# Side-chain swaps in a minibinder against Plastin-3

The target was a calponin-homology (CH) domain of human Plastin-3.

Target sequence: KANDDIIVNWVNRTLSEAGKSTSIQSFKDKTISSSLAVVDLIDAIQPGCINYDLVKSGNLTEDDKHNNAKYAVSMARRIGARVYALPEDLVEVKPKMVMTVFACLMGRGM

Starting binder: MIDYSGMSDEETVRYATVEVEAYLKAALEADPGSDLARFLKGVLRDLRNYEREGIGIREVIAALYDYMS

The two are predicted to dock like this:
């Protein structure tokens, strides 16, 4: 959908302008499962809000992915975005649920 | 879906609640455990609580539209 491209482009521009190394190719991008792009985006929208000591990176276990996703969902809500997804939706990369996370963060960040 | 552009927030919430209730009923009949049913429950909760929670209704409607289209 054309609206999907708008969201993806905004996400990647926002990440880049904040100096983050993460990006997404689409809402099906398997790298989303780590929640690192979502966490980085939250920090880009509200700098300093993320405690990166709580965020695992590198080679992640399934527990690491789940804990990152729980933190990401919690912090998205804390900065004022609506969150309709469960952490599991991020870990499993369910495209429509992933799209809602990024769309609602865009609504908060714009 | 109903076109909510040009409506007040109160009108939007009133009509969107009815529309989402209908979508949710159909989704539950088709598959009660579906992602669609879960999403619609979340939207319905926001519509019913928008004043108390200070929710931006336009963002809720945008999320609904994006998911359903």
């Amino acid at each position: 959908k054309a609206n999907d491209d708008i969201i993806v482009n905004w996400v990647n521009r926002t990440l880049s302008e904040a100096g983050k190394s993460t990006s997404i190719q689409s809402f099906k991008d398997k790298t989303i499962s780590s929640s690192l792009a979502v966490v980085d985006l939250i920090d880009a929208i509200q700098p300093g809000c993320i405690n990166y000591d709580l965020v695992k990176s590198g080679n992640l276990t399934e527990d690491d992915k789940h804990n990152n996703a729980k933190y990401a969902v919690s912090m998205a809500r804390r900065i004022g975005a609506r969150v309709y997804a469960l952490p599991e939706d991020l870990v499993e990369v369910k495209p429509k649920m992933v799209m809602t996370v990024f769309a609602c963060l865009m609504g908060r960040g714009m | 879906m109903i076109d909510y552009s040009g409506m007040s927030d109160e009108e939007t919430v009133r009509y969107a609640t009815v529309e989402v209730e209908a979508y949710l009923k159909a989704a539950l009949e088709a598959d009660p455990g579906s992602d669609l049913a879960r999403f619609l429950k979340g939207v319905l909760r926001d519509l019913r609580n928008y004043e108390r929670e200070g929710i931006g209704i336009r963002e809720v409607i945008a999320a609904l539209y994006d998911y359903m289209s």

Every structure and outcome below was predicted by computer, and no binding was measured.

## Round 1: R38I and Y67E

Swapping in R38I and Y67E gave a binder that underperformed the starting design by a wide margin in silico. Binder R38 had formed a salt bridge with target D89 and rested against L86 and M97. Binder Y67 had lain against target K96 and T100, with a backbone hydrogen bond to K96.

The variant could not be placed reliably on the target. Losing either the charge pair or the aromatic ring could have been responsible. The starting design remained the baseline.

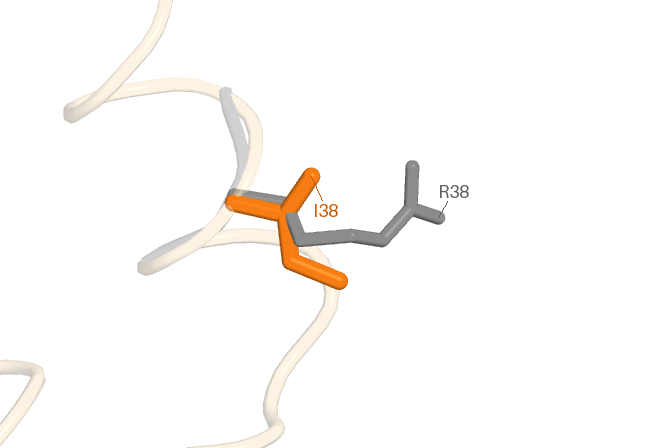
R38I, with the old binder laid onto the new pose, the old side chain gray and the new one orange; target residues, blue in close-ups, were too distant to draw. Each close-up shows one of several predicted models, with close polar atoms joined by dashes; the description keeps to bonds found in a majority of the models.

## Round 2: A62L and D66V

The pair A62L and D66V greatly outperformed the baseline in silico. Binder A62 had made no steady contact, whereas the longer L62 reached target A103. Binder D66 had hydrogen-bonded to target K1 and N3 while touching M99. Valine gave up those bonds, kept M99 and added T100. Elsewhere, binder F39 met target M97, and binder E59 gained contact with target A81 and a hydrogen bond to the R82 backbone.

This largely nonpolar stretch of target helix probably suited hydrophobic partners, although neither swap was tested alone. Both were carried forward.

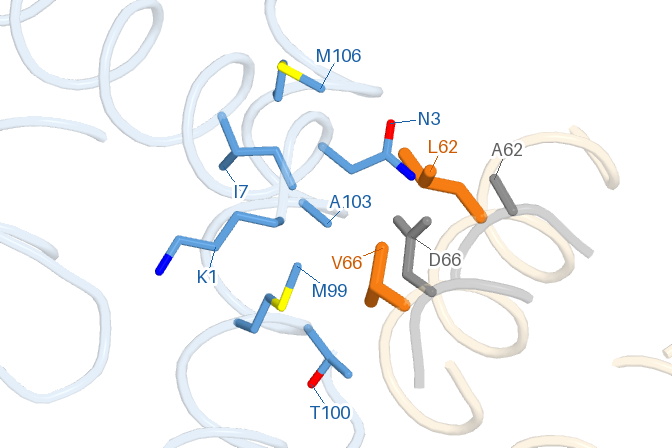
D66V and A62L, with target residues including N3, M99, T100 and A103.

## Round 3: I55E and Y67W

With I55E and Y67W, the design underperformed in silico. Binder I55 had leaned on target R82, and glutamate replaced that packing with a backbone hydrogen bond, forming no salt bridge. Binder W67 kept tyrosine's contacts with target K96, M97 and T100 and added M99.

Other contacts appeared too, but those that binder F39 and E59 had just gained disappeared. These losses may have outweighed the larger ring's reach. Neither swap was kept.

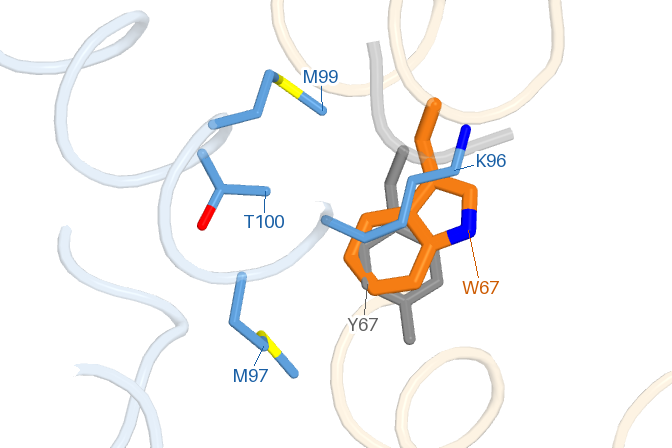
Y67W beside target K96, M97, M99 and T100.

## Round 4: D35E

The single swap D35E performed about level with the baseline in silico. Binder D35 had formed a salt bridge with target K94. Glutamate, one carbon longer, touched target M97 instead and still sat near the like-charged D89. Binder V66 also lost contact with target T100. The changes apparently balanced out or mattered little, and D35 stayed.

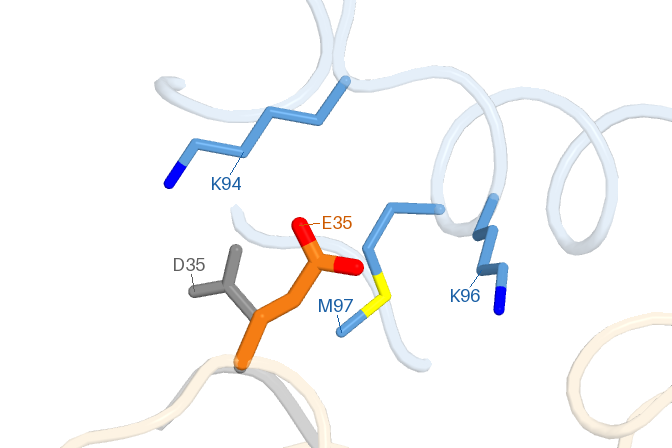
D35E with target K94, K96 and M97.

## Round 5: E53W

E53W slightly outperformed the baseline in silico. At this position in the binder's second helix, glutamate and tryptophan alike only grazed target R82, so the contacts did not explain the small gain. W53 joined the baseline.

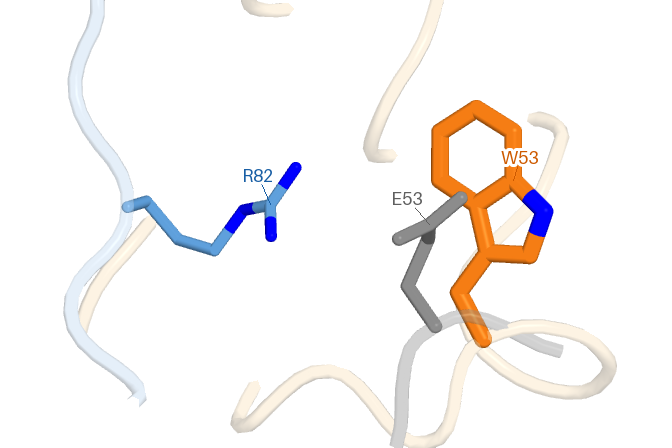
E53W near target R82.

## Round 6: V43W and W53Q

Together, V43W and W53Q underperformed severely in silico. Binder V43 had nestled against target Y84, while binder W53 had only brushed target R82. The prediction gave no trustworthy arrangement for the new complex.

A tryptophan may have been too bulky for the space valine filled beside target Y84, though a contribution from W53Q could not be excluded. Both swaps were dropped.

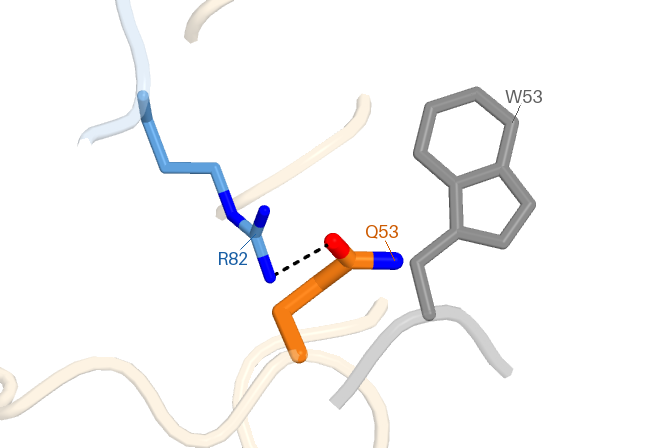
W53Q shown with target R82.

## Round 7: V60L and A63W

The variant carrying V60L and A63W heavily underperformed the baseline in silico. Both positions lay in the binder's third helix. V60 had skimmed target R82 and Y84, and leucine skimmed only Y84. Binder A63 had fitted against target Y84 and T100, but tryptophan met A103 and M106 instead.

Binder E59 lost its contacts with target R82 and C104, while binder S69 gained hydrogen bonds to target K1 and K96. The rearrangement suggested that a large ring could not occupy alanine's snug site, although the swaps were not separated. The baseline stood.

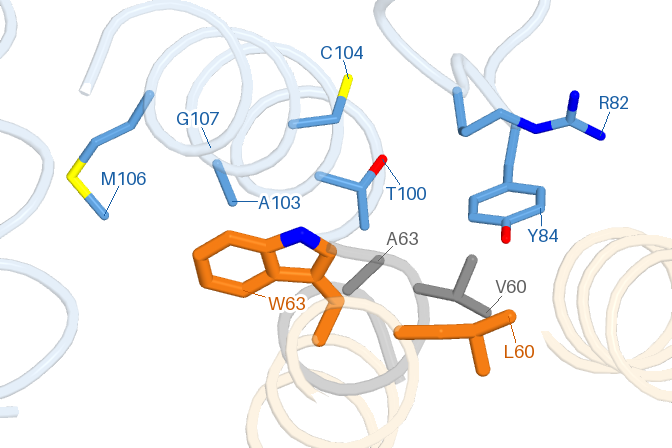
A63W and V60L, with target residues including R82, Y84, T100, A103 and M106.

## Round 8: G56N and E59L

In silico, G56N with E59L outperformed the baseline. Binder position 56, in a loop, had no steady target contact before or after. Binder E59 had hydrogen-bonded to the backbone of target R82 and touched R82 and C104. Leucine gave up that bond and settled against target A81, R82 and G107.

Binder Y65 also gained a hydrogen bond to target N3 and binder V66 reached target A103, while binder F39 lost target T100. Leucine plausibly suited the small residues and arginine's hydrocarbon stem while sparing the cost of burying a charge, but N56 may have helped indirectly. Both swaps entered the baseline.

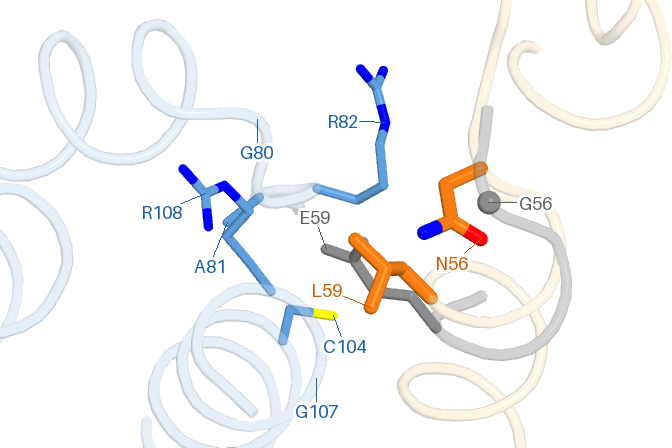
E59L and G56N, with target G80, A81, R82, C104, G107 and R108.

## Round 9: R38F and D46M

Combining R38F with D46M made the design underperform by a large margin in silico. Binder R38 had paired with target D89. Binder D46 had formed a salt bridge with target R82, and had both touched and hydrogen-bonded to Y84.

No dependable pose emerged. The two nonpolar replacements could supply neither salt bridge, which may have left the binder's second helix poorly anchored. Neither was retained.

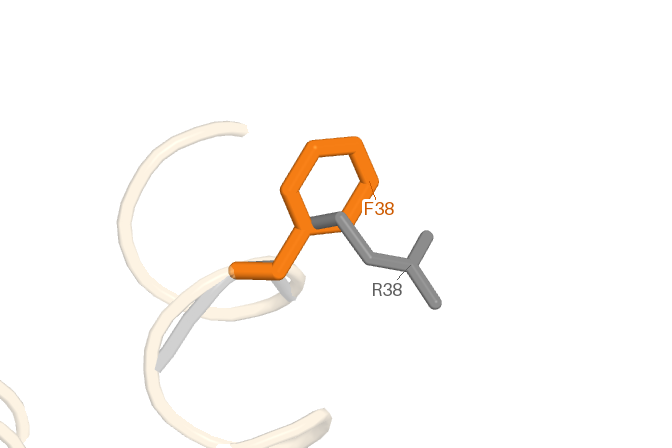
R38F, with the old binder laid onto the new pose and no target residue near enough to draw.

## Round 10: R38Y and V43Y

Two swaps to tyrosine, R38Y and V43Y, sharply underperformed in silico. In the baseline, binder R38 had contacted target L86 and D89, and binder V43 had sat against target Y84. The variant's placement was too uncertain for its contacts to be read.

As in earlier rounds, removing the charge at binder position 38 or crowding position 43 offered a possible explanation. The baseline was unchanged.

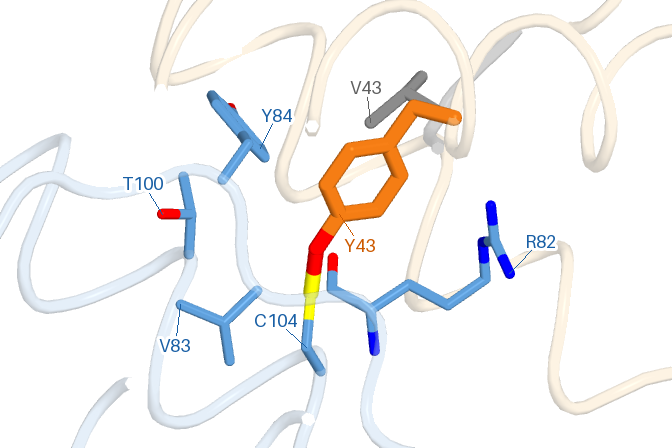
V43Y, with the old binder laid onto the new pose, and target R82, V83, Y84, T100 and C104.

## Round 11: F39I and D46Q

A design with F39I and D46Q greatly underperformed the baseline in silico. The ring of binder F39 had spanned target Y84 and M97, while binder D46 had engaged target R82 and Y84. The model found no convincing position for the variant.

Glutamine could still form hydrogen bonds but lacked the charge for a salt bridge, and isoleucine lacked phenylalanine's flat face. Either loss might have mattered, and both swaps were discarded.

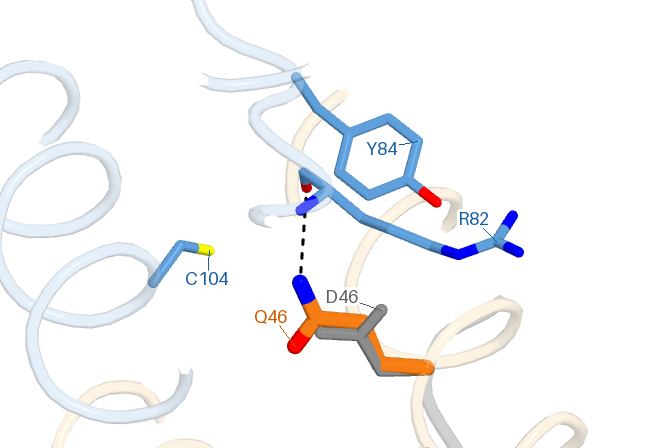
D46Q, with the old binder laid onto the new pose, and target R82, Y84 and C104.

## Round 12: D46M

On its own, D46M underperformed drastically in silico. Methionine still lay against target R82 and Y84, but aspartate's salt bridge and hydrogen bond were gone. The binder shifted: its D35, F39 and V43 lost their packing against target K94, M97 and Y84, respectively, although a few new contacts formed.

This round isolated binder position 46 and suggested that its polar bonds set the binder's alignment in a way that packing could not. D46M might therefore have accounted for much of the result in round 9. D46 stayed.

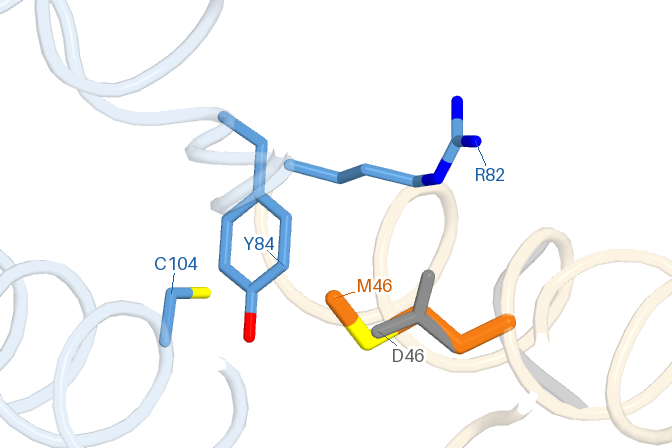
D46M, with the old binder laid onto the new pose, and target R82, Y84 and C104.

## Round 13: I55E and Y67S

Pairing I55E with Y67S produced a variant that strongly underperformed in silico. Binder I55 had rested on target R82, and binder Y67 had covered target K96, M97 and T100. The new complex could not be modelled with confidence.

Serine was probably too small to cover that surface. The milder decline when I55E accompanied tryptophan in round 3 fitted this reading, though the baselines differed. Neither swap went forward.

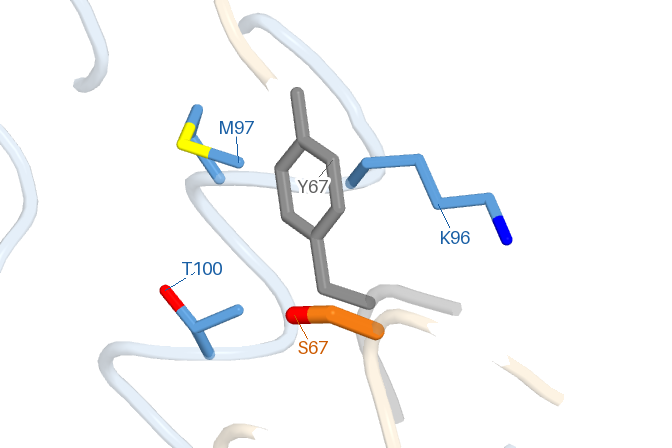
Y67S with target K96, M97 and T100.

## Round 14: D35E and L59P

D35E and L59P together roughly matched the baseline in silico. Binder E35 again traded target K94 for M97. Proline at binder position 59 kept leucine's contact with target G107 but lost A81 and R82.

Binder N56 and R58 picked up target M110 and binder F39 regained target T100, while binder Y65 and V66 lost contacts. Proline usually disrupts helices, but may have been tolerated so near the start of this one. The baseline was kept.

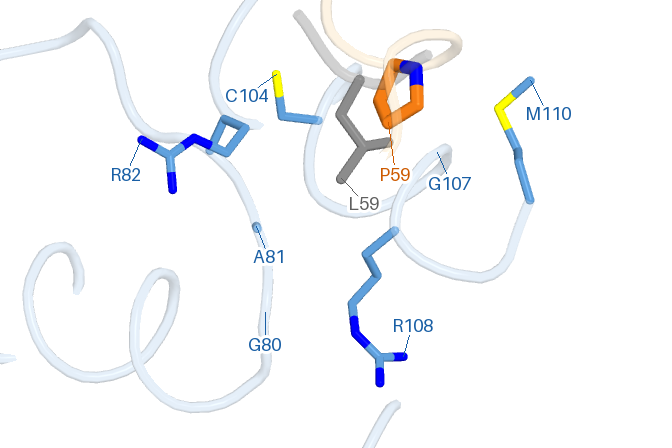
L59P, with target residues including A81, R82, G107 and M110.

## Round 15: Y65H

Y65H left performance in silico essentially unchanged. Binder Y65 had hydrogen-bonded to target N3, whereas histidine made no lasting contact. Binder F39 gained contact with target T100. The hydrogen bond thus appeared dispensable or easily offset, and Y65 remained.

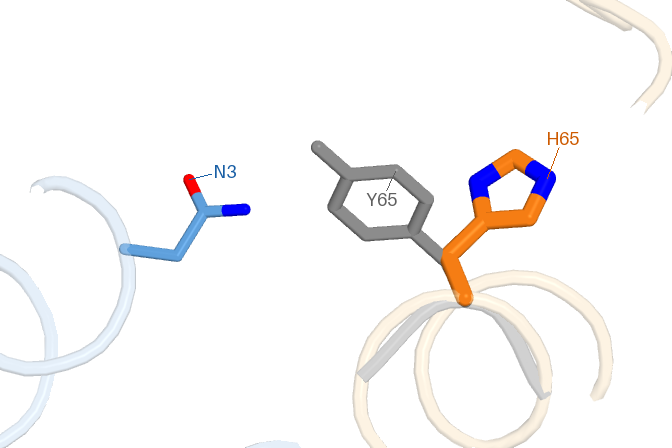
Y65H near target N3.

## The resulting design

The best design overall was the baseline set in round 8, which carried E53W, G56N, E59L, A62L and D66V. It far outperformed the starting binder in silico, and its interface was predicted with confidence.

Final binder: MIDYSGMSDEETVRYATVEVEAYLKAALEADPGSDLARFLKGVLRDLRNYERWGINIRLVILALYVYMS

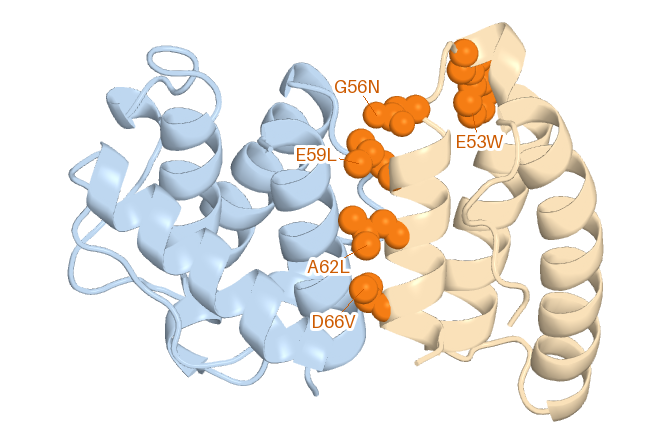
The whole final complex, with the target pale blue, the binder pale orange and side chains that differ from the start as orange spheres.

## What this target wants from a binder

On the binder's second helix, the predictions favored an aspartate at position 46 to engage target R82 and Y84, the preference most directly supported by a single swap. They also favored arginine at binder position 38 opposite target D89, an aromatic ring at 39 across target Y84 and M97, and a compact hydrophobic side chain at 43 against target Y84. Evidence for those three came only from paired swaps.

On the binder's third helix and the loop before it, paired swaps pointed to nonpolar side chains of fitting size. These were isoleucine at 55 against target R82, leucine at 59 by target A81 and G107, leucine at 62 and valine at 66 along target M99, T100 and A103, a small alanine at 63, and tyrosine at 67 over target K96, M97 and T100. Binder positions 35 and 65 tolerated the modest changes tried.

The predictions disfavored designs that removed the charge at binder position 38 or 46, put large rings at 43 or 63, placed glutamate at 55, or took the ring away from 39 or 67.